# Side-chain swaps in a minibinder against a Solwaraspora monooxygenase family protein

The starting design was an 86-residue minibinder, modelled with its sheet laid against an antibiotic biosynthesis monooxygenase family protein from an unclassified Solwaraspora. The target sequence may represent one domain of that protein.

Target: MAAPQTARAPEAPEASQTDQWPESATAYRVLLRMQVKAGQDDQFVRAWCSGAATIAAEAAQLGQSLSRSDTEPGVYYIVSDWTDEASFRDYEQSDRHQEHRARLHPYRESGSMSTMTVVAVRPADAAGPRAGDGAGPPAADGADR

Starting design: MKLAKKAREIVEIVESEGAELTVRLVKVDGIERFVLKFKDNEGEIYFVYWLAGQVEDPKFVYYDYYGNFKTVNHEEMKEVLEEVFA

Co-folded model of the target and the binder:
Amino acid sequence: MAAPQTARAPEAPEASQTDQWPESATAYRVLLRMQVKAGQDDQFVRAWCSGAATIAAEAAQLGQSLSRSDTEPGVYYIVSDWTDEASFRDYEQSDRHQEHRARLHPYRESGSMSTMTVVAVRPADAAGPRAGDGAGPPAADGADR
Amino acid sequence: MKLAKKAREIVEIVESEGAELTVRLVKVDGIERFVLKFKDNEGEIYFVYWLAGQVEDPKFVYYDYYGNFKTVNHEEMKEVLEEVFA
Repeated sequence: MAAPQTARAPEAPEASQTDQWPESATAYRVLLRMQVKAGQDDQFVRAWCSGAATIAAEAAQLGQSLSRSDTEPGVYYIVSDWTDEASFRDYEQSDRHQEHRARLHPYRESGSMSTMTVVAVRPADAAGPRAGDGAGPPAADGADR
Repeated sequence: MKLAKKAREIVEIVESEGAELTVRLVKVDGIERFVLKFKDNEGEIYFVYWLAGQVEDPKFVYYDYYGNFKTVNHEEMKEVLEEVFA
């Protein structure tokens, strides 16, 4: 981020409404690390998948993923993005979330949660064989975040 | 609402601290669990789950206010509550 030039350049305030730095860059992110019980990986993944629609139906939910750690045996991570902390906390305390937790309990030993605010997002450029002619890509709109 | 003795003791500890709490029955895939939701002295929210059918020695899935969770036995659950309300 070119922070030293945002204070004096009109680019920062005017550009804040462009595709370059979407307003949703401040999403509230929840990271859950879970130790799954030995031999229960498939059952855990299926249970998570069957319950994920409940979370996905939340209006404040921006997306979620379940990943298996490549380096920690039996460990899985959920990343879940929300429009704001209050909306996540309302869901966290809801009956439907308690049911989602209960569905997963048979397969999990323990877990830890970290929360964070997404402060910047840089989507990947559309890559292609550009032959190095030096022409910058035209500005693309429509990447709304 | 009929609670196993060890579970009732856990709920009574929270009640004795004067904490706001609820206990609810949640049924998922034919399996019933109790959910204890309570607040500590700062208003932070905690959850404790246990199988309704475990009448002798329930295991508790405890969530702290940060969202960390682990399965604990009755004695460990009492120790946790001592720390929460210390």

The binder's first four strands faced a helical stretch of the target, from Gln93 to His105. Its fifth strand ran beside the target strand bearing Ser110 to Met113, with binder Phe69 hydrogen-bonded backbone to backbone with target Gly111.

Every structure here was predicted, and every effect reflects a computed rating of the interface rather than a measurement. Each mutant was compared with the template, meaning the best design up to that point.

## Strands 1, 4 and 5

The first mutant, p.Arg24Phe, came out far behind in the prediction. On the binder's strand 1, Arg24 had lain against target Asp95 and formed a salt bridge with it. Phenylalanine offers a carboxylate no complementary charge, a likely cause, although the mutant could not be docked reliably enough to show its contacts.

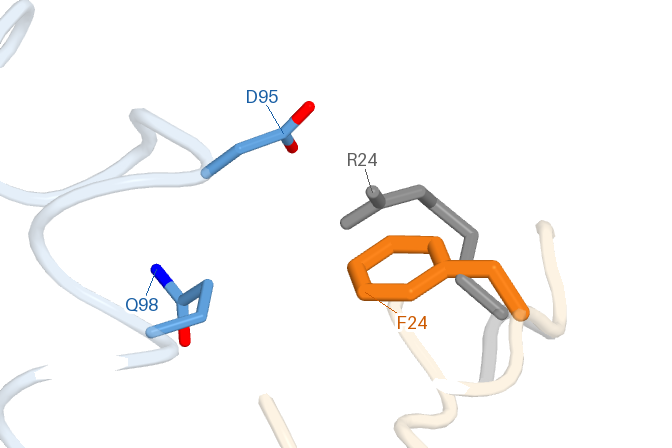
The p.Arg24Phe swap is overlaid on the template's pose near target Asp95 and Gln98, with the old side chain gray, the new one orange and target residues blue, as in all close-ups. Throughout, dashed lines are the polar contacts of just the one model drawn; the text goes by what most predictions agree on, which may be fewer bonds.

The predicted effect of p.Tyr63Asn was strongly negative. Binder Tyr63, on strand 4, had rested against target Arg101 and His105 while hydrogen-bonding to His105 and Arg108. No trustworthy binding mode emerged with asparagine, which is polar but probably too short to span these partners.

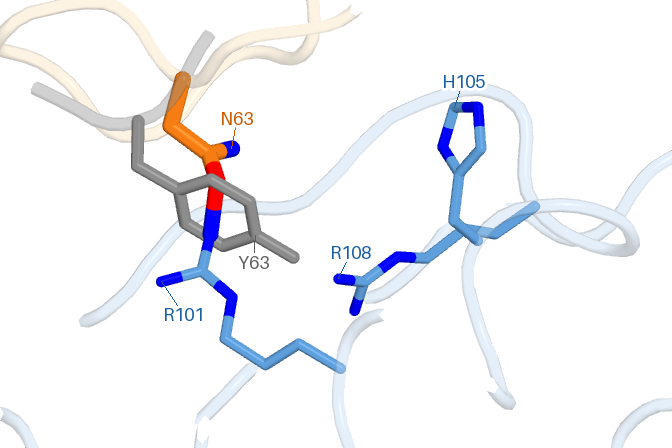
The p.Tyr63Asn swap is shown with target Arg101, His105 and Arg108.

With p.Tyr63Phe, the design also fell far behind in the prediction, and its placement was uncertain. This swap kept the ring and removed only the hydroxyl, which suggested that the hydrogen bonds to target His105 and Arg108 mattered in their own right.

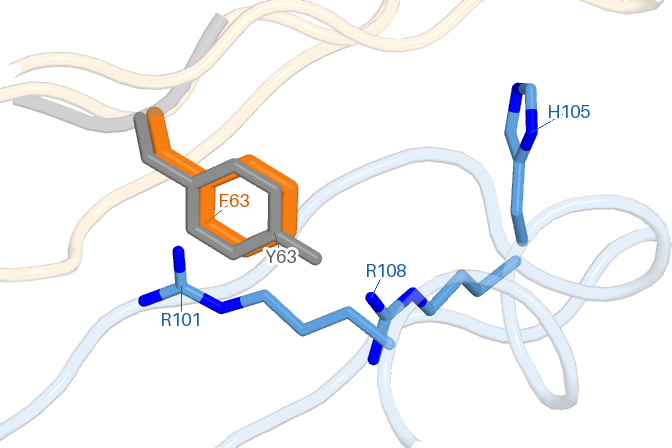
The p.Tyr63Phe swap appears beside target Arg101, His105 and Arg108.

For p.Tyr63Gln, the predicted effect was again large and negative, with no dependable complex. Glutamine reaches farther than asparagine but has no aromatic face. The site seemed to need both tyrosine's ring and its polar tip.

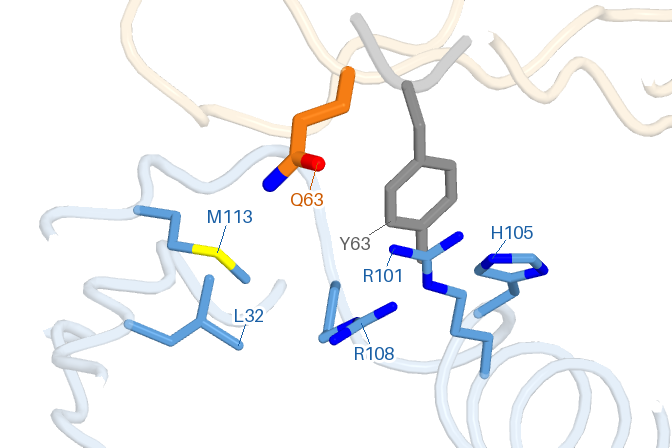
The p.Tyr63Gln swap is laid onto the template's pose among target Leu32, Arg101, His105, Arg108 and Met113.

The swap p.Phe69Glu left the binder far behind in the prediction. On strand 5, Phe69 had nestled against target Met34, Arg108, Ser110 and Gly111. The mutant's position was unresolved, but a carboxylate would plausibly be a poor substitute for a ring in this partly nonpolar site, even with an arginine nearby.

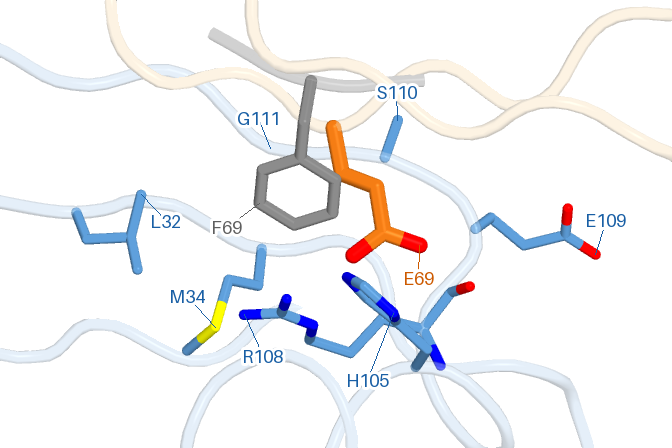
The p.Phe69Glu swap is superimposed on the template's pose near target Met34, Arg108, Ser110 and Gly111.

A strongly negative predicted effect followed p.Val61Tyr. The binder's small Val61, on strand 4, had touched target His105. Tyrosine may have crowded that histidine, but without a credible model of the complex this remained an inference.

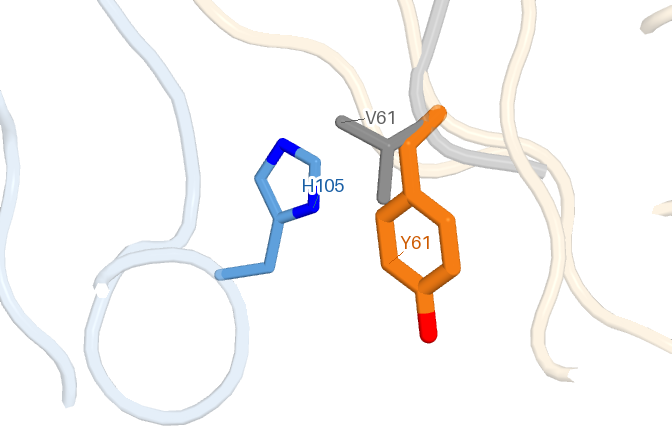
The p.Val61Tyr swap is overlaid on the template's pose beside target His105.

## The middle of the sheet and its flanks

The mutant p.Arg33Gln came out ahead in the prediction and became the template. On strand 2, Arg33 had contacted target Ala102 and hydrogen-bonded to its backbone. Glutamine did the same and added a hydrogen bond to target His105, so a shorter, neutral side chain apparently suited this arginine-rich neighborhood. Elsewhere, binder Phe69 reached target Leu32 and binder Thr71 bonded to the backbone of target Glu109, while binder Tyr49 lost its hydrogen bond to target Gln98.

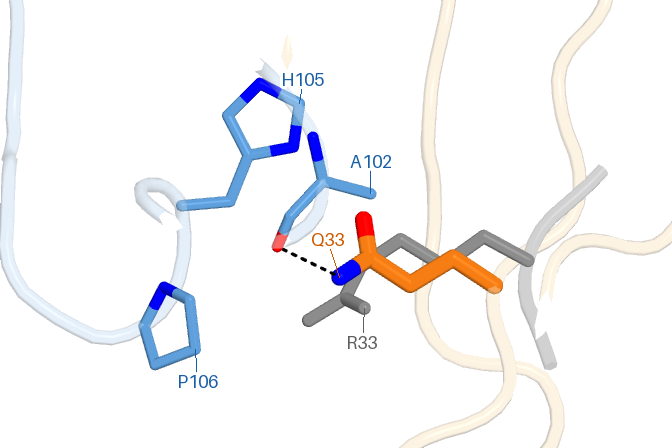
The p.Arg33Gln swap is shown with target Ala102, His105 and Pro106.

The predicted effect of p.Val26Ile was neutral, so valine stayed. On strand 1, Val26 had leaned on target Glu99, and isoleucine extended that contact to Ala102. The extra nonpolar touch evidently counted for little.

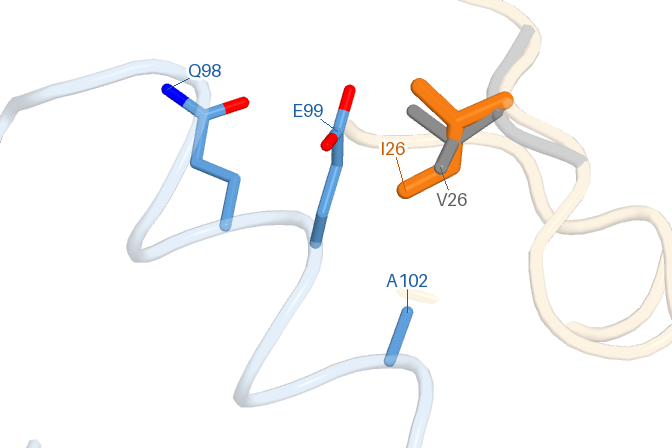
The p.Val26Ile swap sits beside target Gln98, Glu99 and Ala102.

The mutant p.Lys37Arg finished level with the template in the prediction and was not kept. Lys37, on strand 2, had only grazed target Gln93 and Gln98. Arginine merely brushed Gln93, preserving the charge without forming a firm contact.

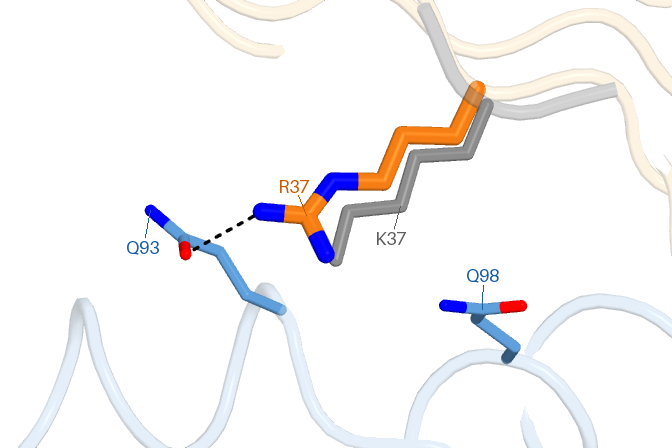
The p.Lys37Arg swap is drawn with target Gln93 and Gln98.

For p.Phe47Asp the predicted effect was positive, and the swap was carried forward. On strand 3, Phe47 had lain against target Gln98, whereas aspartate formed a salt bridge with target Arg101. Pairing that charge appeared to be worth more than the ring's contact, even though binder Phe69 no longer reached target Leu32.

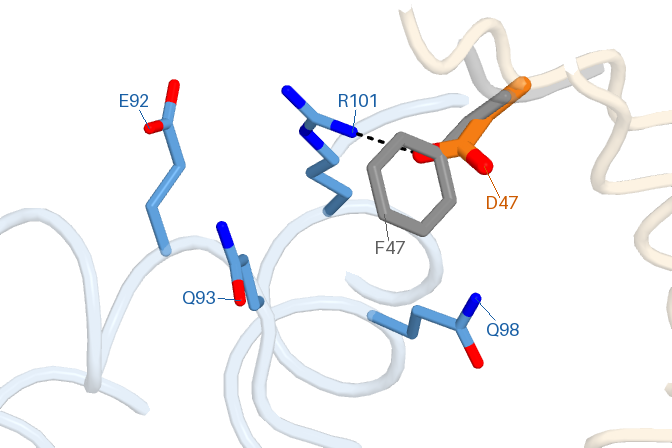
The p.Phe47Asp swap appears among target Glu92, Gln93, Gln98 and Arg101.

Tested next, p.Lys70Tyr made no appreciable difference to the prediction and was set aside. On strand 5, lysine and tyrosine alike only skimmed target Glu109 and Ser110, so the ring found little to engage.

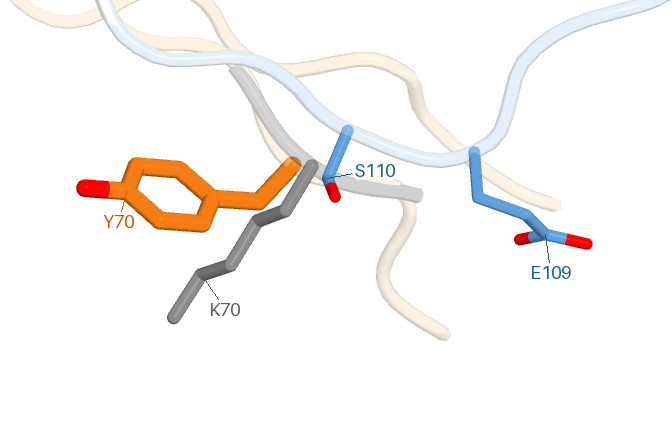
The p.Lys70Tyr swap is shown next to target Glu109 and Ser110.

On the template now carrying Asp47, p.Lys37Arg came out ahead in the prediction and was adopted. Where lysine had hardly met the target, arginine settled against Gln93 and hydrogen-bonded to its backbone. Binder Ile45 also contacted Gln93, while binder Asp47 and Tyr49 gained hydrogen bonds to target Gln98, the latter to its backbone. Only position 47 distinguished this from the earlier attempt, so aspartate may have made room for the arginine or helped orient it. A swap's value could thus depend on its neighbors.

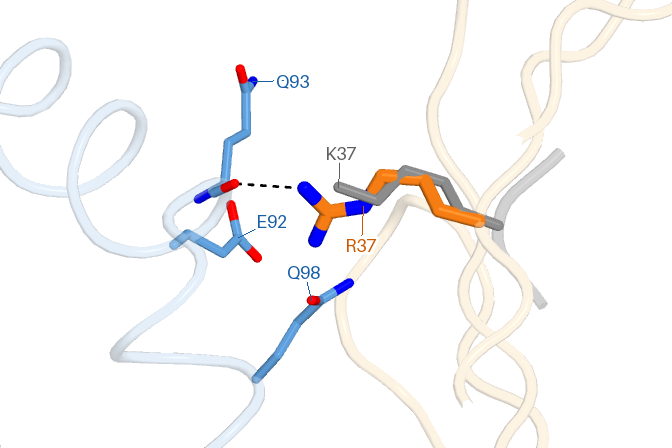
The p.Lys37Arg swap is drawn with target Glu92, Gln93 and Gln98.

## Around target Gln98, Arg101 and Arg108

The mutant p.Phe69Lys trailed far behind in the prediction and could not be placed with any certainty. It removed the ring that had lain against target Met34, Arg108, Ser110 and Gly111. Since either charge had now fared badly here, loss of the nonpolar ring was the simplest explanation.

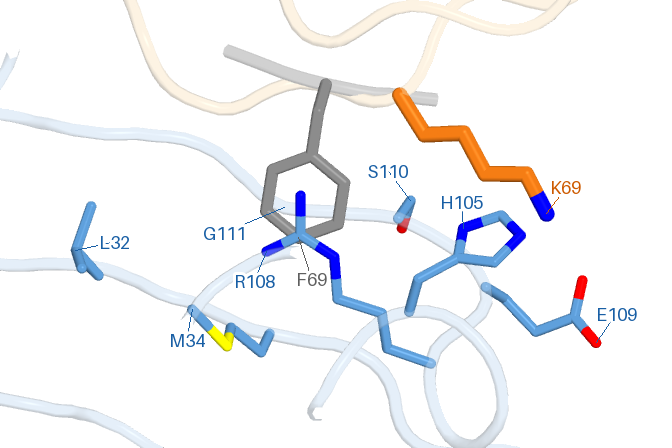
The p.Phe69Lys swap is shown among target Met34, Arg108, Ser110 and Gly111.

The predicted effect of p.Asp47Asn was negative. Binder Asp47 had made a hydrogen bond to target Gln98 and a salt bridge to Arg101, but asparagine scarcely reached either. The two side chains are nearly the same size, which pointed to charge as aspartate's advantage.

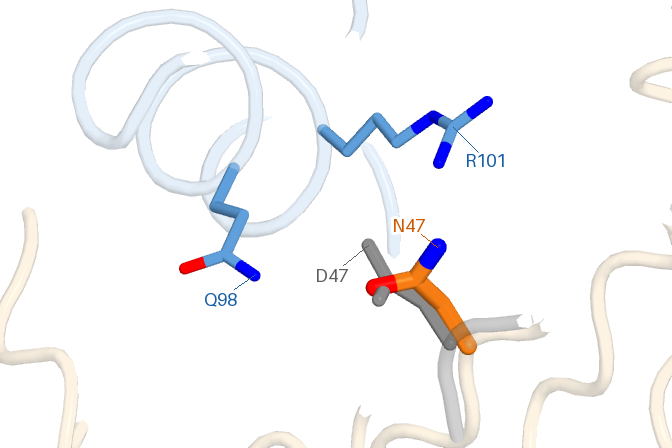
The p.Asp47Asn swap lies beside target Gln98 and Arg101.

With p.Arg37Ser, the design came out behind in the prediction. Serine hydrogen-bonded to target Gln98 but gave up arginine's hold on Gln93, and binder Asp47 and Tyr49 lost their hydrogen bonds to Gln98. Arginine's long reach and guanidinium group seemed to support a network that neither serine nor lysine sustained.

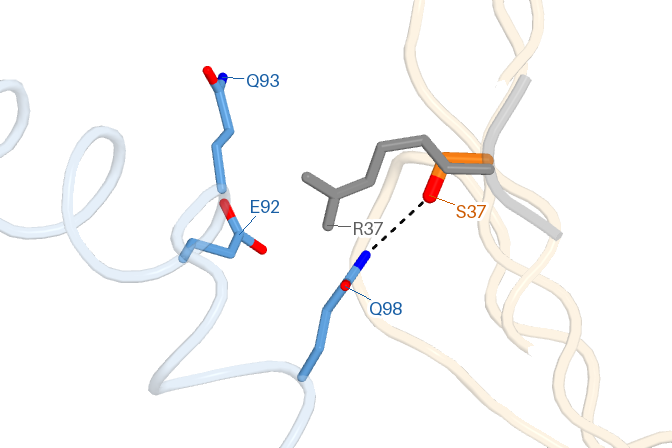
The p.Arg37Ser swap appears with target Glu92, Gln93 and Gln98.

The swap p.Tyr49Phe also had a negative predicted effect. On strand 3, Tyr49 had contacted target Gln98, Arg101, Ala102 and His105 and bonded to the Gln98 backbone. Phenylalanine lost that bond and the His105 contact, and binder Val26 parted from target Glu99. The hydroxyl probably helped seat the sheet on the helical surface.

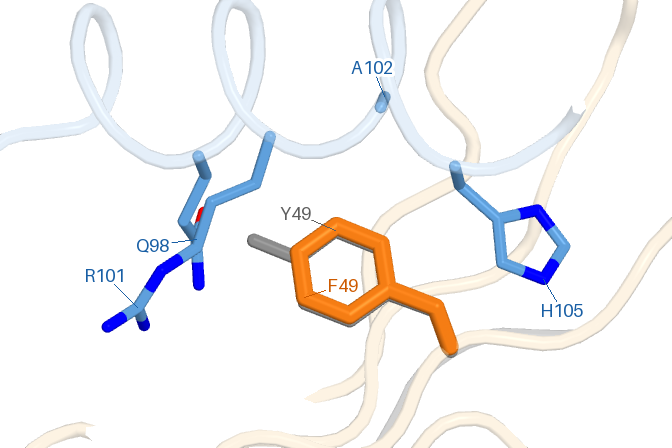
The p.Tyr49Phe swap is shown with target Gln98, Arg101, Ala102 and His105.

Repeated on the current template, p.Tyr63Gln landed far behind in the prediction. Glutamine hydrogen-bonded to target Arg101 but lost tyrosine's links to His105 and Arg108, and the binder moved on the target. Binder Ile31 met target Pro106 and binder Phe69 met target Arg101, while hydrogen bonds from binder Gln33 to His105 and from binder Asp47 and Tyr49 to Gln98 disappeared. This suggested that Tyr63 helped fix the orientation of the whole sheet.

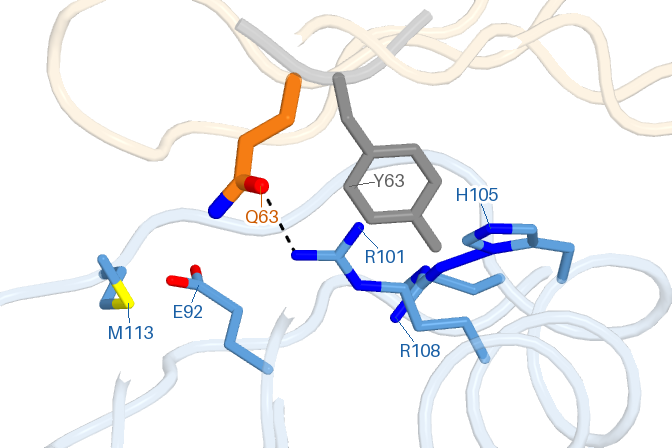
The p.Tyr63Gln swap is drawn among target Glu92, Arg101, His105, Arg108 and Met113.

## Along the paired strands

The mutant p.Asn68Asp tied with the template in the prediction, and asparagine was retained. On strand 5, both residues touched target Ser112 and hydrogen-bonded to the Met113 backbone. Either can accept such a bond, and the added charge found no partner.

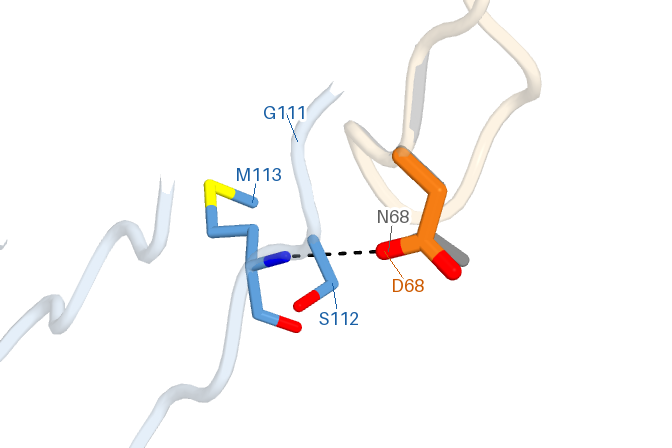
The p.Asn68Asp swap sits near target Gly111, Ser112 and Met113.

For p.Lys70His, the predicted effect was negligible, and lysine stayed. Histidine made closer contact with target Ser110 than lysine had, but binder Thr71 lost its hydrogen bonds to the backbone of target Glu109. These changes may have offset each other, or both may have mattered little.

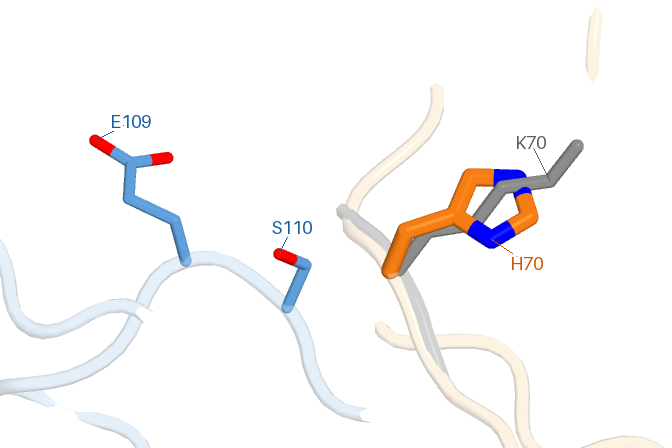
The p.Lys70His swap is shown beside target Glu109 and Ser110.

## The interface as a whole

The best design carried p.Arg33Gln/p.Lys37Arg/p.Phe47Asp. It came out far ahead of the starting design in the prediction, with a confidently modelled interface.

Final design: MKLAKKAREIVEIVESEGAELTVRLVKVDGIEQFVLRFKDNEGEIYDVYWLAGQVEDPKFVYYDYYGNFKTVNHEEMKEVLEEVFA

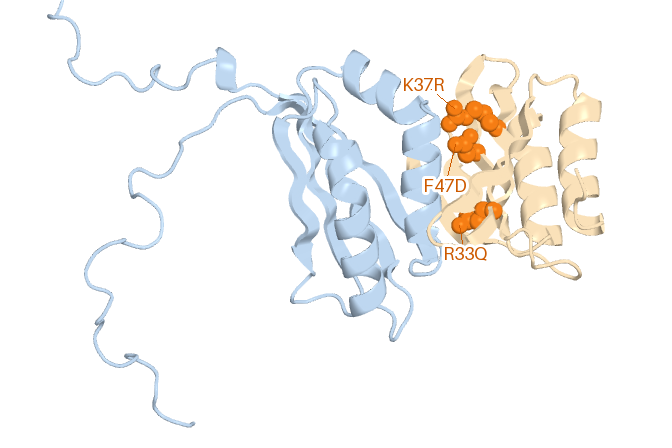
The final complex is shown with the target pale blue, the binder pale orange and the side chains that differ from the start as orange spheres.

The predictions favored aromatic anchors at binder positions 49, 63 and 69. Tyrosine, with its hydroxyl, was preferred at 49 beside target Gln98 and at 63 beside target Arg101, His105 and Arg108. Position 69 favored phenylalanine against target Met34 and the neighboring strand.

Along the target's helical face, the predictions favored well-matched polar partners: binder Arg24 for target Asp95, binder Gln33 for target Ala102 and His105, and binder Asp47 for target Arg101. With Asp47 present, they also favored binder Arg37 for target Gln93. Positions 26, 68 and 70 tolerated the swaps tried without predicted gain.

The changes to avoid, by these predictions, were removing either tyrosine hydroxyl, replacing the ring at 63 with an amide or the ring at 69 with a charge, neutralizing position 24 or 47, shortening Arg37, and putting a bulky ring in place of Val61.